User: How does a small protein grip a surface made mostly of beta strands, where greasy side chains lie among charged ones and any polar group it covers must give up water? The target is a Tat pathway signal sequence domain protein from Alphaproteobacteria, possibly one domain of it, and the minibinder has 82 residues.

Target: MRRLASGVAGAVLAAGLTAGLAAGAQAEGKSAINIELNKLEPLEGSCRAYFVVRPEGSTEYKAFNMELLVFDTGGIIQKWLAIDAAPLRAGKTSVKLFDVSGVACDKIGSILLNDVTACADAAGDIAGCVDRINPSSKAKATFYK

Starting binder: DYNVQHAVEKEGFEKMYEILKDYAPSKTVARSYAAKVEAEMVRYGLSPEEAKRVREIVREKLRETGSVEKAVEAAREYMESL

Predicted structure:
């Protein structure tokens, strides 16, 4: 039974830029805390350490306690120190300083941030604050975690 | 502007932590208070005898009240009186 002949002119109009909705997945990131050992100042038989602390983001740290180990130039532990450095104001650079008693500056090879033993904002305790810290040094001694 | 911190050495920290640990709600809280109180003692430049006295005041106030906050307050009152 009968075939119909048909010329089909298919006009293909690729019309329309679809606005691509890329829902940008924002990576959840922890705000960094930059801590720089900026200066070692000789005192008689002791050493004053200056730390430049720069918290990124909007977190205000109401508790921030550091456990530090001071190594001599031969890599031997000389001091264990606990530092209450709170508060750290949101987005505010501050200088924290303390004395390393009985250890001359030229005997300090490195300082280890061994732990953050308290870390909290207004909402409560913050886990994993060691991971937020980016240590650096402009002094001869290194500062690391 | 400089924020002066007062470094707490291991012996002082451990002595105060041992006093506080059974009265604080956690080991983390006990460590935080130990660091705070011992740093105040360094700031005041206490003699070894005065430091021992502060630790005894904290211990006695804890036994009396069970309160870390009241014990720390008693320690501060003593140090301010010097």
């Amino acid at each position: 039974m009968r075939r119909l002949a048909s010329g089909v002119a298919g006009a293909v109009l690729a019309a329309g830029l679809t606005a691509g909705l890329a829902a940008g997945a924002q990576a959840e990131g922890k705000s960094a805390i930059n801590i720089e050992l900026n200066k070692l100042e000789p005192l008689e038989g002791s050493c004053r350490a200056y730390f430049v602390v720069r918290p990124e983001g909007s977190t205000e740290y109401k508790a921030f306690n550091m456990e530090l180990l001071v190594f001599d130039t031969g890599g031997i532990i000389q001091k264990w120190l606990a530092i209450d450095a709170a508060p750290l104001r949101a987005g505010k650079t501050s200088v924290k300083l303390f004395d390393v008693s009985g250890v001359a500056c030229d005997k300090i090879g490195s300082i280890l941030l061994n732990d953050v033993t308290a870390c909290a904002d207004a909402a409560g305790d913050i886990a994993g604050c060691v991971d937020r810290i980016n240590p650096s040094s402009k002094a001869k001694a290194t500062f690391y975690k | 502007d400089y924020n002066v911190q007062h470094a707490v050495e291991k012996e002082g920290f451990e002595k105060m932590y041992e006093i506080l640990k059974d009265y604080a709600p956690s080991k983390t809280v006990a460590r935080s208070y130990a660091a705070k109180v011992e740093a105040e003692m360094v700031r005041y430049g206490l003699s070894p005898e005065e430091a021992k006295r502060v630790r005894e005041i904290v211990r006695e106030k804890l036994r009396e009240t069970g309160s870390v906050e009241k014990a720390v307050e008693a320690a501060r009152e003593y140090m301010e009186s010097l």

Model: This one pairs a short strand with the target's backbone at Val95 and Leu97, runs a loop across target Leu81 and Ala82, and rests two helices alongside. All structures and outcomes here are computed, with nothing measured. Each trial starts from the best design so far, called the parent.

User: Is swapping binder Thr28 to Ser harmful or helpful?

Model: Very harmful, the prediction says. In the parent, Thr28 in the second helix only grazes target Thr117 and Ala118. With serine, the binder cannot be placed reliably. Serine lacks threonine's methyl group, but such light contact does not explain so large a loss.

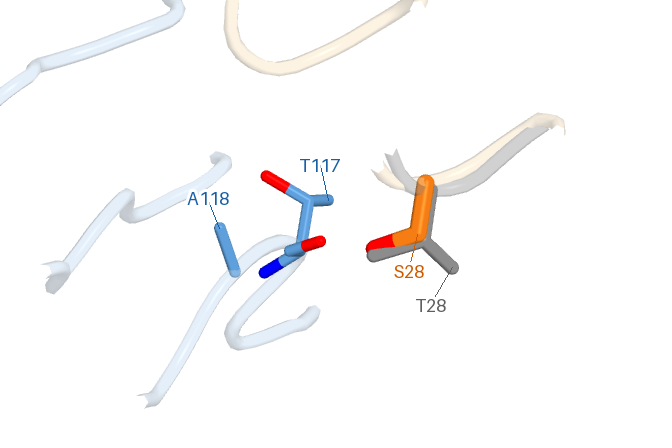
Thr28 to Ser, overlaid on the parent's pose, with the old side chain gray, the new one orange, and target Thr117 and Ala118 blue. Here and below, any dashes link polar atoms that lie close in one sampled model; some don't hold up in repeat predictions, and the text doesn't count them.

User: Can you tell me whether Tyr2 to His damages the interface?

Model: Yes, predicted binding suffers badly. Tyr2, on the binder's strand, lies against target Tyr50, Val95 and Leu97. Histidine finds no lasting partner, and binder Asn3 stops resting on target Lys96. The smaller, more polar ring probably covers this hydrophobic patch poorly.

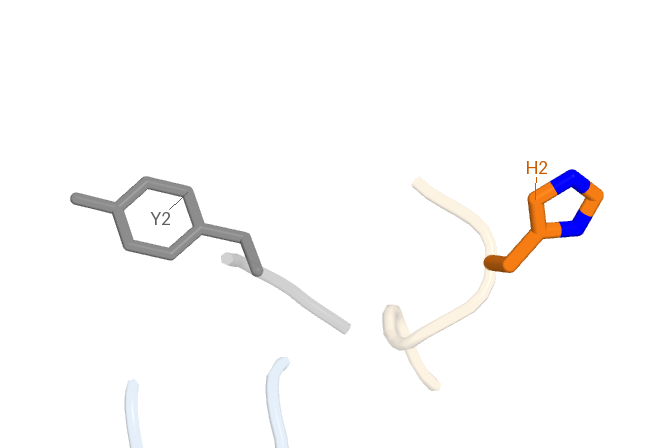
Tyr2 to His, with the parent overlaid on the new pose and no target residue near enough to draw.

User: Does the Glu50 to Gln variant enhance binding?

Model: No, modelled binding is about the same, so the parent stays. Neither residue makes steady contact with the target from this spot in the binder's third helix, which may be why removing the charge matters little.

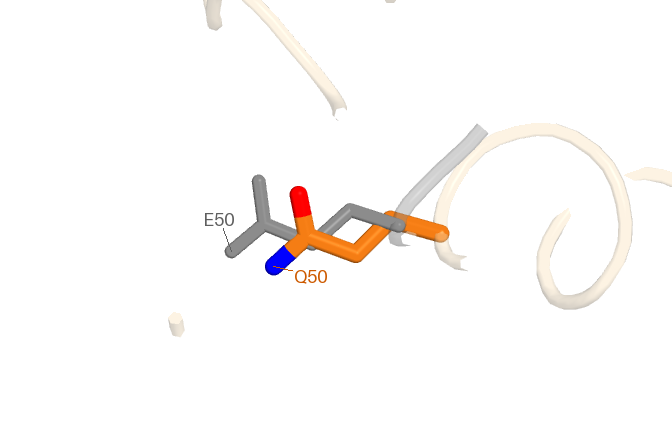
Glu50 to Gln, with no target residue close enough to show.

User: Does Glu9 to Tyr weaken or strengthen the association?

Model: It is predicted to weaken it greatly. Glu9, in the binder's loop, forms a salt bridge with target Lys79, while the variant has no dependable bound arrangement. Either the lost charge or the bulky ring could be responsible.

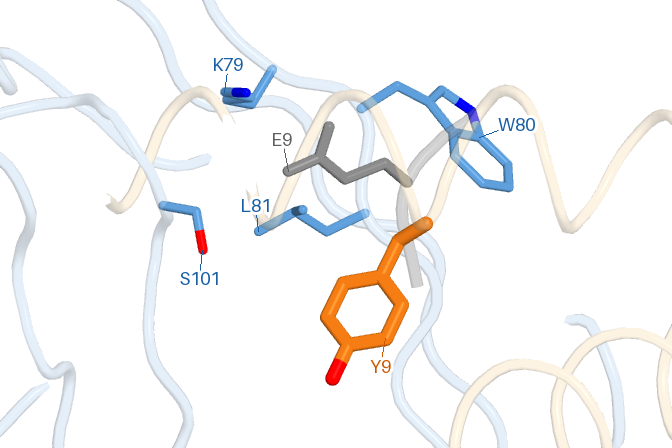
Glu9 to Tyr, overlaid on the parent's pose, beside target Lys79, Trp80, Leu81 and Ser101.

User: Tighter or looser binding after Glu9 to Ser?

Model: Much looser, as computed. The binder's position again becomes uncertain. Serine is small, so bulk cannot explain both results, and the missing salt bridge to target Lys79 becomes the likelier cause.

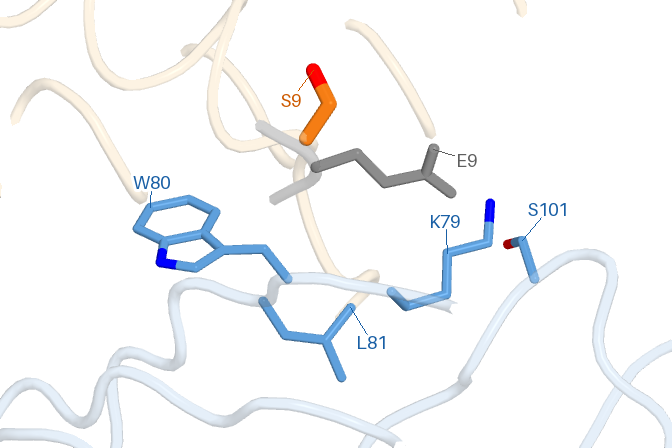
Glu9 to Ser, with target Lys79, Trp80, Leu81 and Ser101.

User: Should Val8 to Pro be considered a gain-of-binding swap?

Model: No, a large loss is expected. Val8 in the binder's loop makes a backbone hydrogen bond with target Ala82, and the proline variant yields no trustworthy complex. Proline has no amide hydrogen and restricts the backbone, either of which could spoil that pairing.

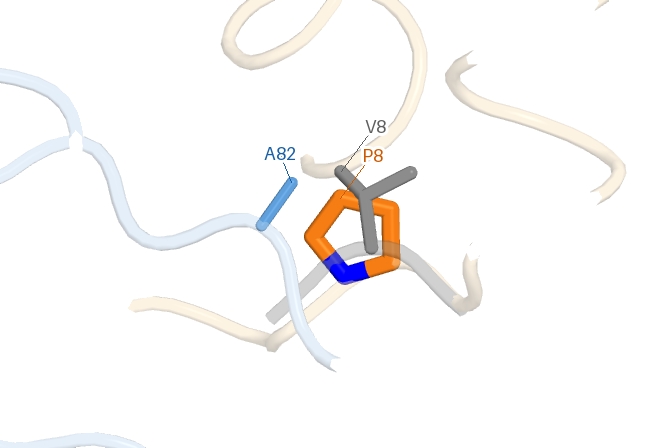
Val8 to Pro, next to target Ala82.

User: Is Glu9 to Gln harmful or helpful?

Model: Severely harmful to predicted binding. Glutamine keeps nearly the shape of glutamate and can still hydrogen bond, yet the binder has no convincing placement. This points more directly to the negative charge facing target Lys79 as the feature that matters.

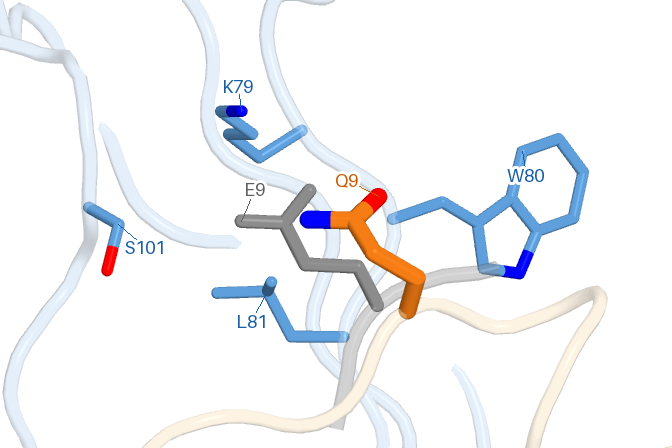
Glu9 to Gln, near target Lys79, Trp80, Leu81 and Ser101.

User: Would Ala35 to Met damage the interface?

Model: Yes, binding is expected to suffer. Ala35, in the binder's second helix, just brushes target Asn65. Methionine reaches target Ala82, Ile83 and Asp84, but the salt bridge from binder Lys36 to target Asp84 disappears. The long side chain may crowd this spot, costing more than its new contacts return.

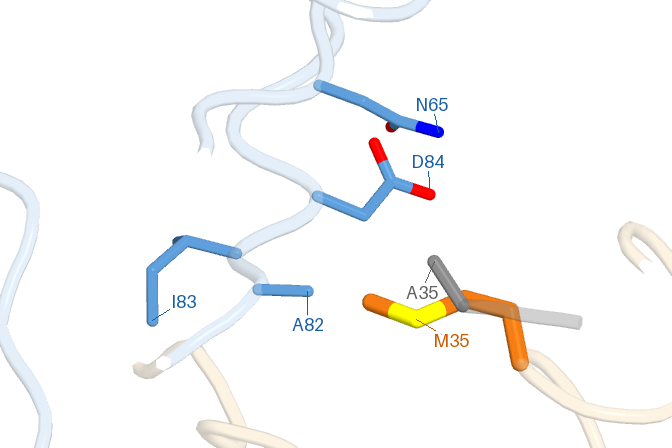
Ala35 to Met, among target Asn65, Ala82, Ile83 and Asp84.

User: Does Glu9 to Val enhance binding?

Model: No, it sharply reduces modelled binding. No reliable complex emerges, and a short hydrocarbon cannot pair with target Lys79. Aromatic, small polar, amide and aliphatic replacements all fare badly here, and all lack the carboxylate.

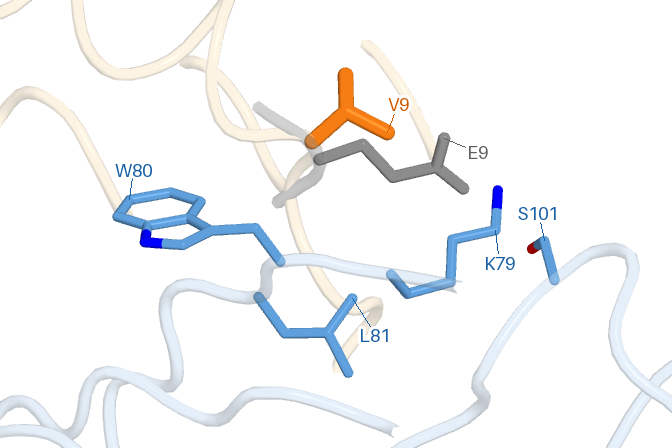
Glu9 to Val, alongside target Lys79, Trp80, Leu81 and Ser101.

User: Does Ala7 to Trp weaken or strengthen the association?

Model: It weakens it drastically in the prediction. Ala7, in the binder's loop, nestles against target Leu81 and Phe98, whereas the tryptophan variant cannot be positioned with confidence. These neighbours are hydrophobic, but a space that suits a methyl group probably cannot hold two fused rings.

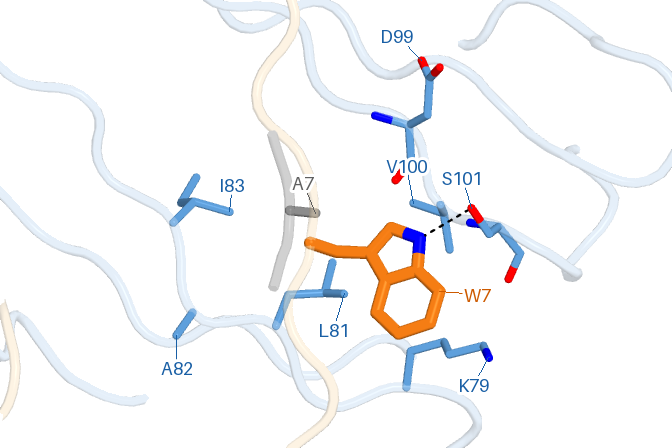
Ala7 to Trp, with nearby target residues including Leu81, Ala82, Ile83 and Asp99.

User: Tighter or looser binding after Val4 to Lys and Val8 to Ile together?

Model: Looser, as modelled. On the binder's strand, Lys4 keeps valine's contact with target Leu97 and adds a salt bridge to target Asp99, but sits near the positive target Arg48. Ile8 keeps the backbone bond to target Ala82 and now also leans on that residue.

Elsewhere, binder Thr28 and Arg31 gain hydrogen bonds to target Asp125 and Asn65 respectively, while binder Asn3 loses its packing against target Lys96. Charge repulsion could outweigh the gains, though this trial isolates neither swap.

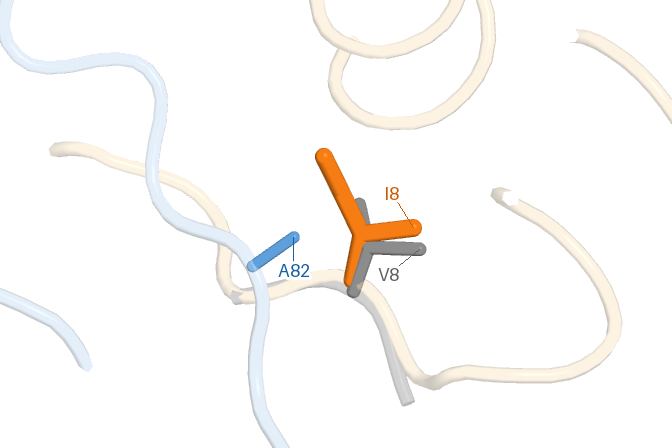
Val8 to Ile, beside target Ala82.

User: Should His6 to Tyr be considered a gain-of-binding swap?

Model: Yes, it gains predicted binding and becomes the new parent. Both rings make only glancing contact with target Ala82 from the binder's loop, so the contacts do not explain the improvement.

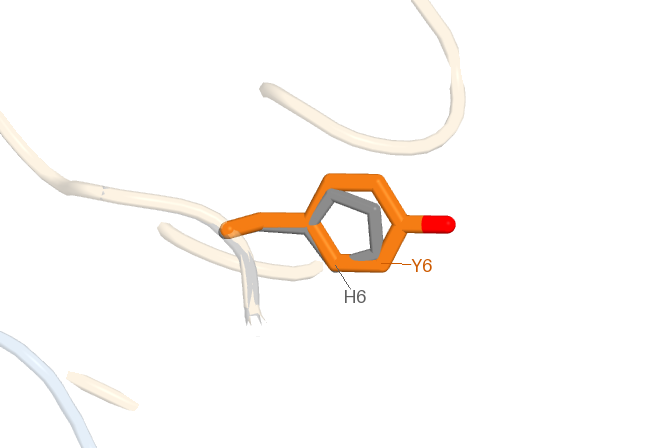
His6 to Tyr, with no target residue near enough to appear.

User: With Tyr6 in place, is Gln5 to Asp harmful or helpful?

Model: Highly harmful, by the computation. Gln5, at the start of the binder's loop, lies against target Ile83 and Lys96 and makes a backbone hydrogen bond with target Leu97. Aspartate keeps that bond and adds another to target Asp99, but its packing shifts to target Phe98.

Meanwhile, binder Asn3 loses its backbone pairing with target Val95, along with its hydrogen bond and packing at target Lys96. The shorter, charged side chain may pull the strand out of its original alignment.

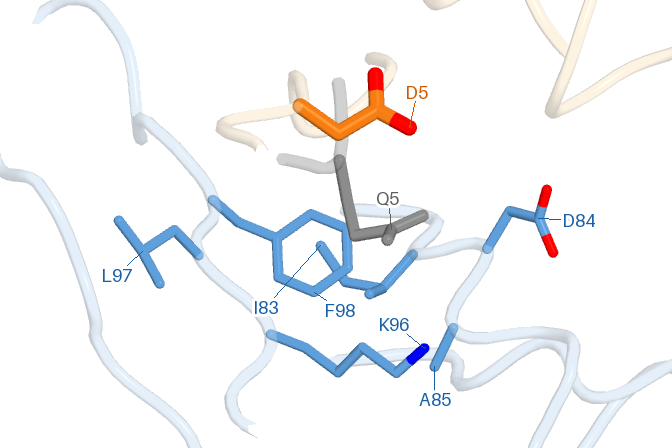
Gln5 to Asp, amid target residues including Ile83, Lys96, Leu97 and Phe98.

User: Can you tell me whether Arg31 to Tyr, together with Met79 to Ile, damages the interface?

Model: No, the pair is predicted to benefit binding, and both swaps join Tyr6 in the parent. In the binder's second helix, Tyr31 rests on target Thr117, as arginine does. Binder position 79, in the fourth helix, has no lasting target contact with either side chain. A rigid ring might sit better than a flexible, charged chain, or isoleucine might help the binder's own fold, but neither swap can be credited alone.

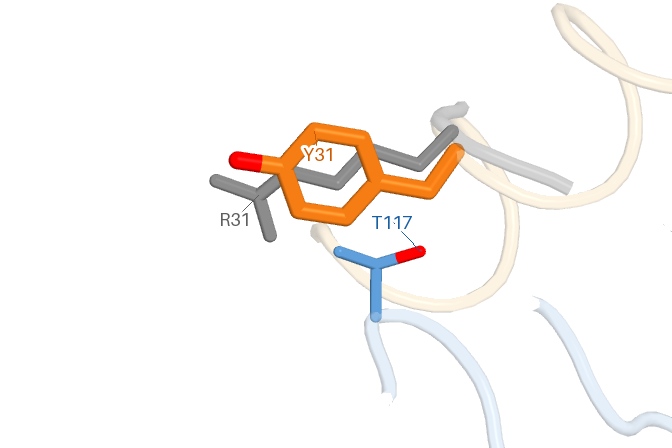
Arg31 to Tyr, against target Thr117.

User: Does Ala35 to Val enhance binding?

Model: Yes, it enhances modelled binding, and it is carried forward. In this parent, Ala35 only skims target Asn65 and Asp84. Valine settles against target Ala82, although binder Phe13 gives up its own contact with that residue. Given the result with methionine, this helix position seems to reward a modest increase in size, with a compact branch fitting where a long chain does not.

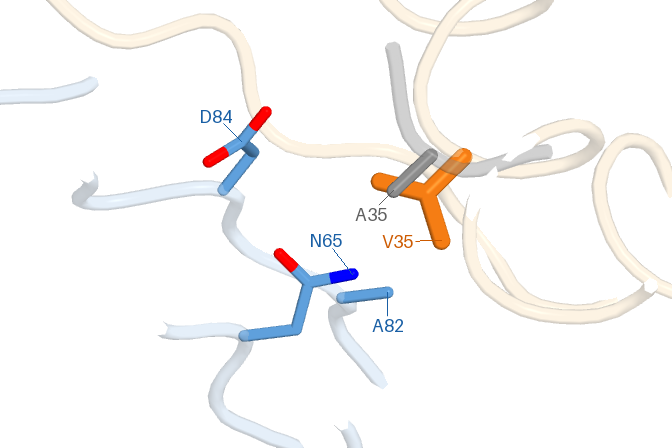
Ala35 to Val, near target Asn65, Ala82 and Asp84.

User: Do Val4 to Met and Gln5 to Tyr together weaken or strengthen the association?

Model: Neither, in the prediction, so the parent is kept. Met4 retains valine's contact with target Leu97 and extends to target Arg48 and Phe98. Tyr5 keeps the backbone bond to target Leu97, trades target Ile83 for Asp84 and Ala85, and both touches and hydrogen bonds to target Lys96.

Binder Ala7 also picks up target Ile83, but binder Tyr2 lets go of target Leu97, and binder Asn3 loses its hold on target Lys96. The gains and losses plausibly cancel.

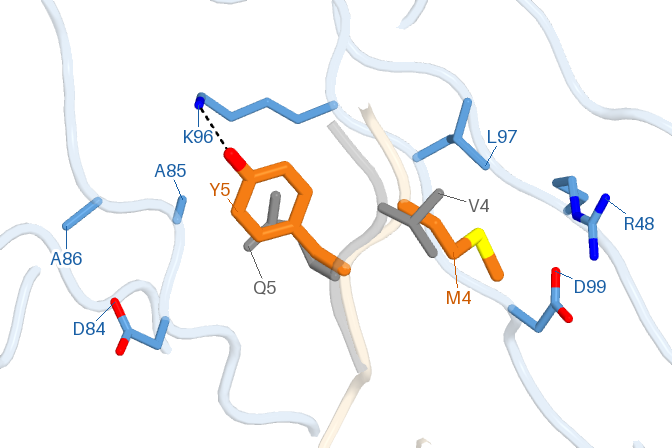
Gln5 to Tyr and Val4 to Met, with target residues including Arg48, Asp84, Ala85, Lys96 and Leu97.

User: Which design comes out best overall?

Model: The one carrying His6 to Tyr, Arg31 to Tyr, Ala35 to Val and Met79 to Ile. It is predicted to bind far better than the start, and its interface is modelled with confidence.

Final binder: DYNVQYAVEKEGFEKMYEILKDYAPSKTVAYSYAVKVEAEMVRYGLSPEEAKRVREIVREKLRETGSVEKAVEAAREYIESL

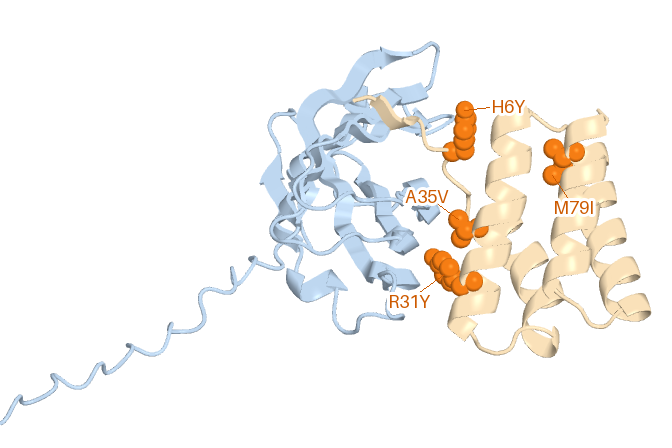
The whole final complex, with the target pale blue, the binder pale orange, and side chains that differ from the start as orange spheres.

User: What does this target want from a binder?

Model: The predictions favor a strand and loop held by backbone hydrogen bonds, from binder Asn3 and Gln5 to the target strand bearing Val95 and Leu97, and from binder Val8 to target Ala82. Along that stretch they favor tyrosine's large ring at binder position 2 over target Tyr50, Val95 and Leu97, a small side chain at 7 against target Leu81 and Phe98, and a negative charge at 9 facing target Lys79.

On the best design's helices, Lys10, Phe13 and Tyr31 gather around target Trp80, with Tyr31 also on target Thr117. The predictions prefer threonine to serine at binder position 28, beside target Ala118, and a compact hydrophobic side chain at 35, against target Ala82. They also prefer tyrosine to histidine at 6, for no evident reason in the contacts.

They argue against removing the binder's charge at 9, and against histidine at 2, aspartate at 5, tryptophan at 7, proline at 8 and methionine at 35. Extra contacts alone are a poor guide, because several variants add them while disturbing existing ones and are predicted to bind no better, or worse.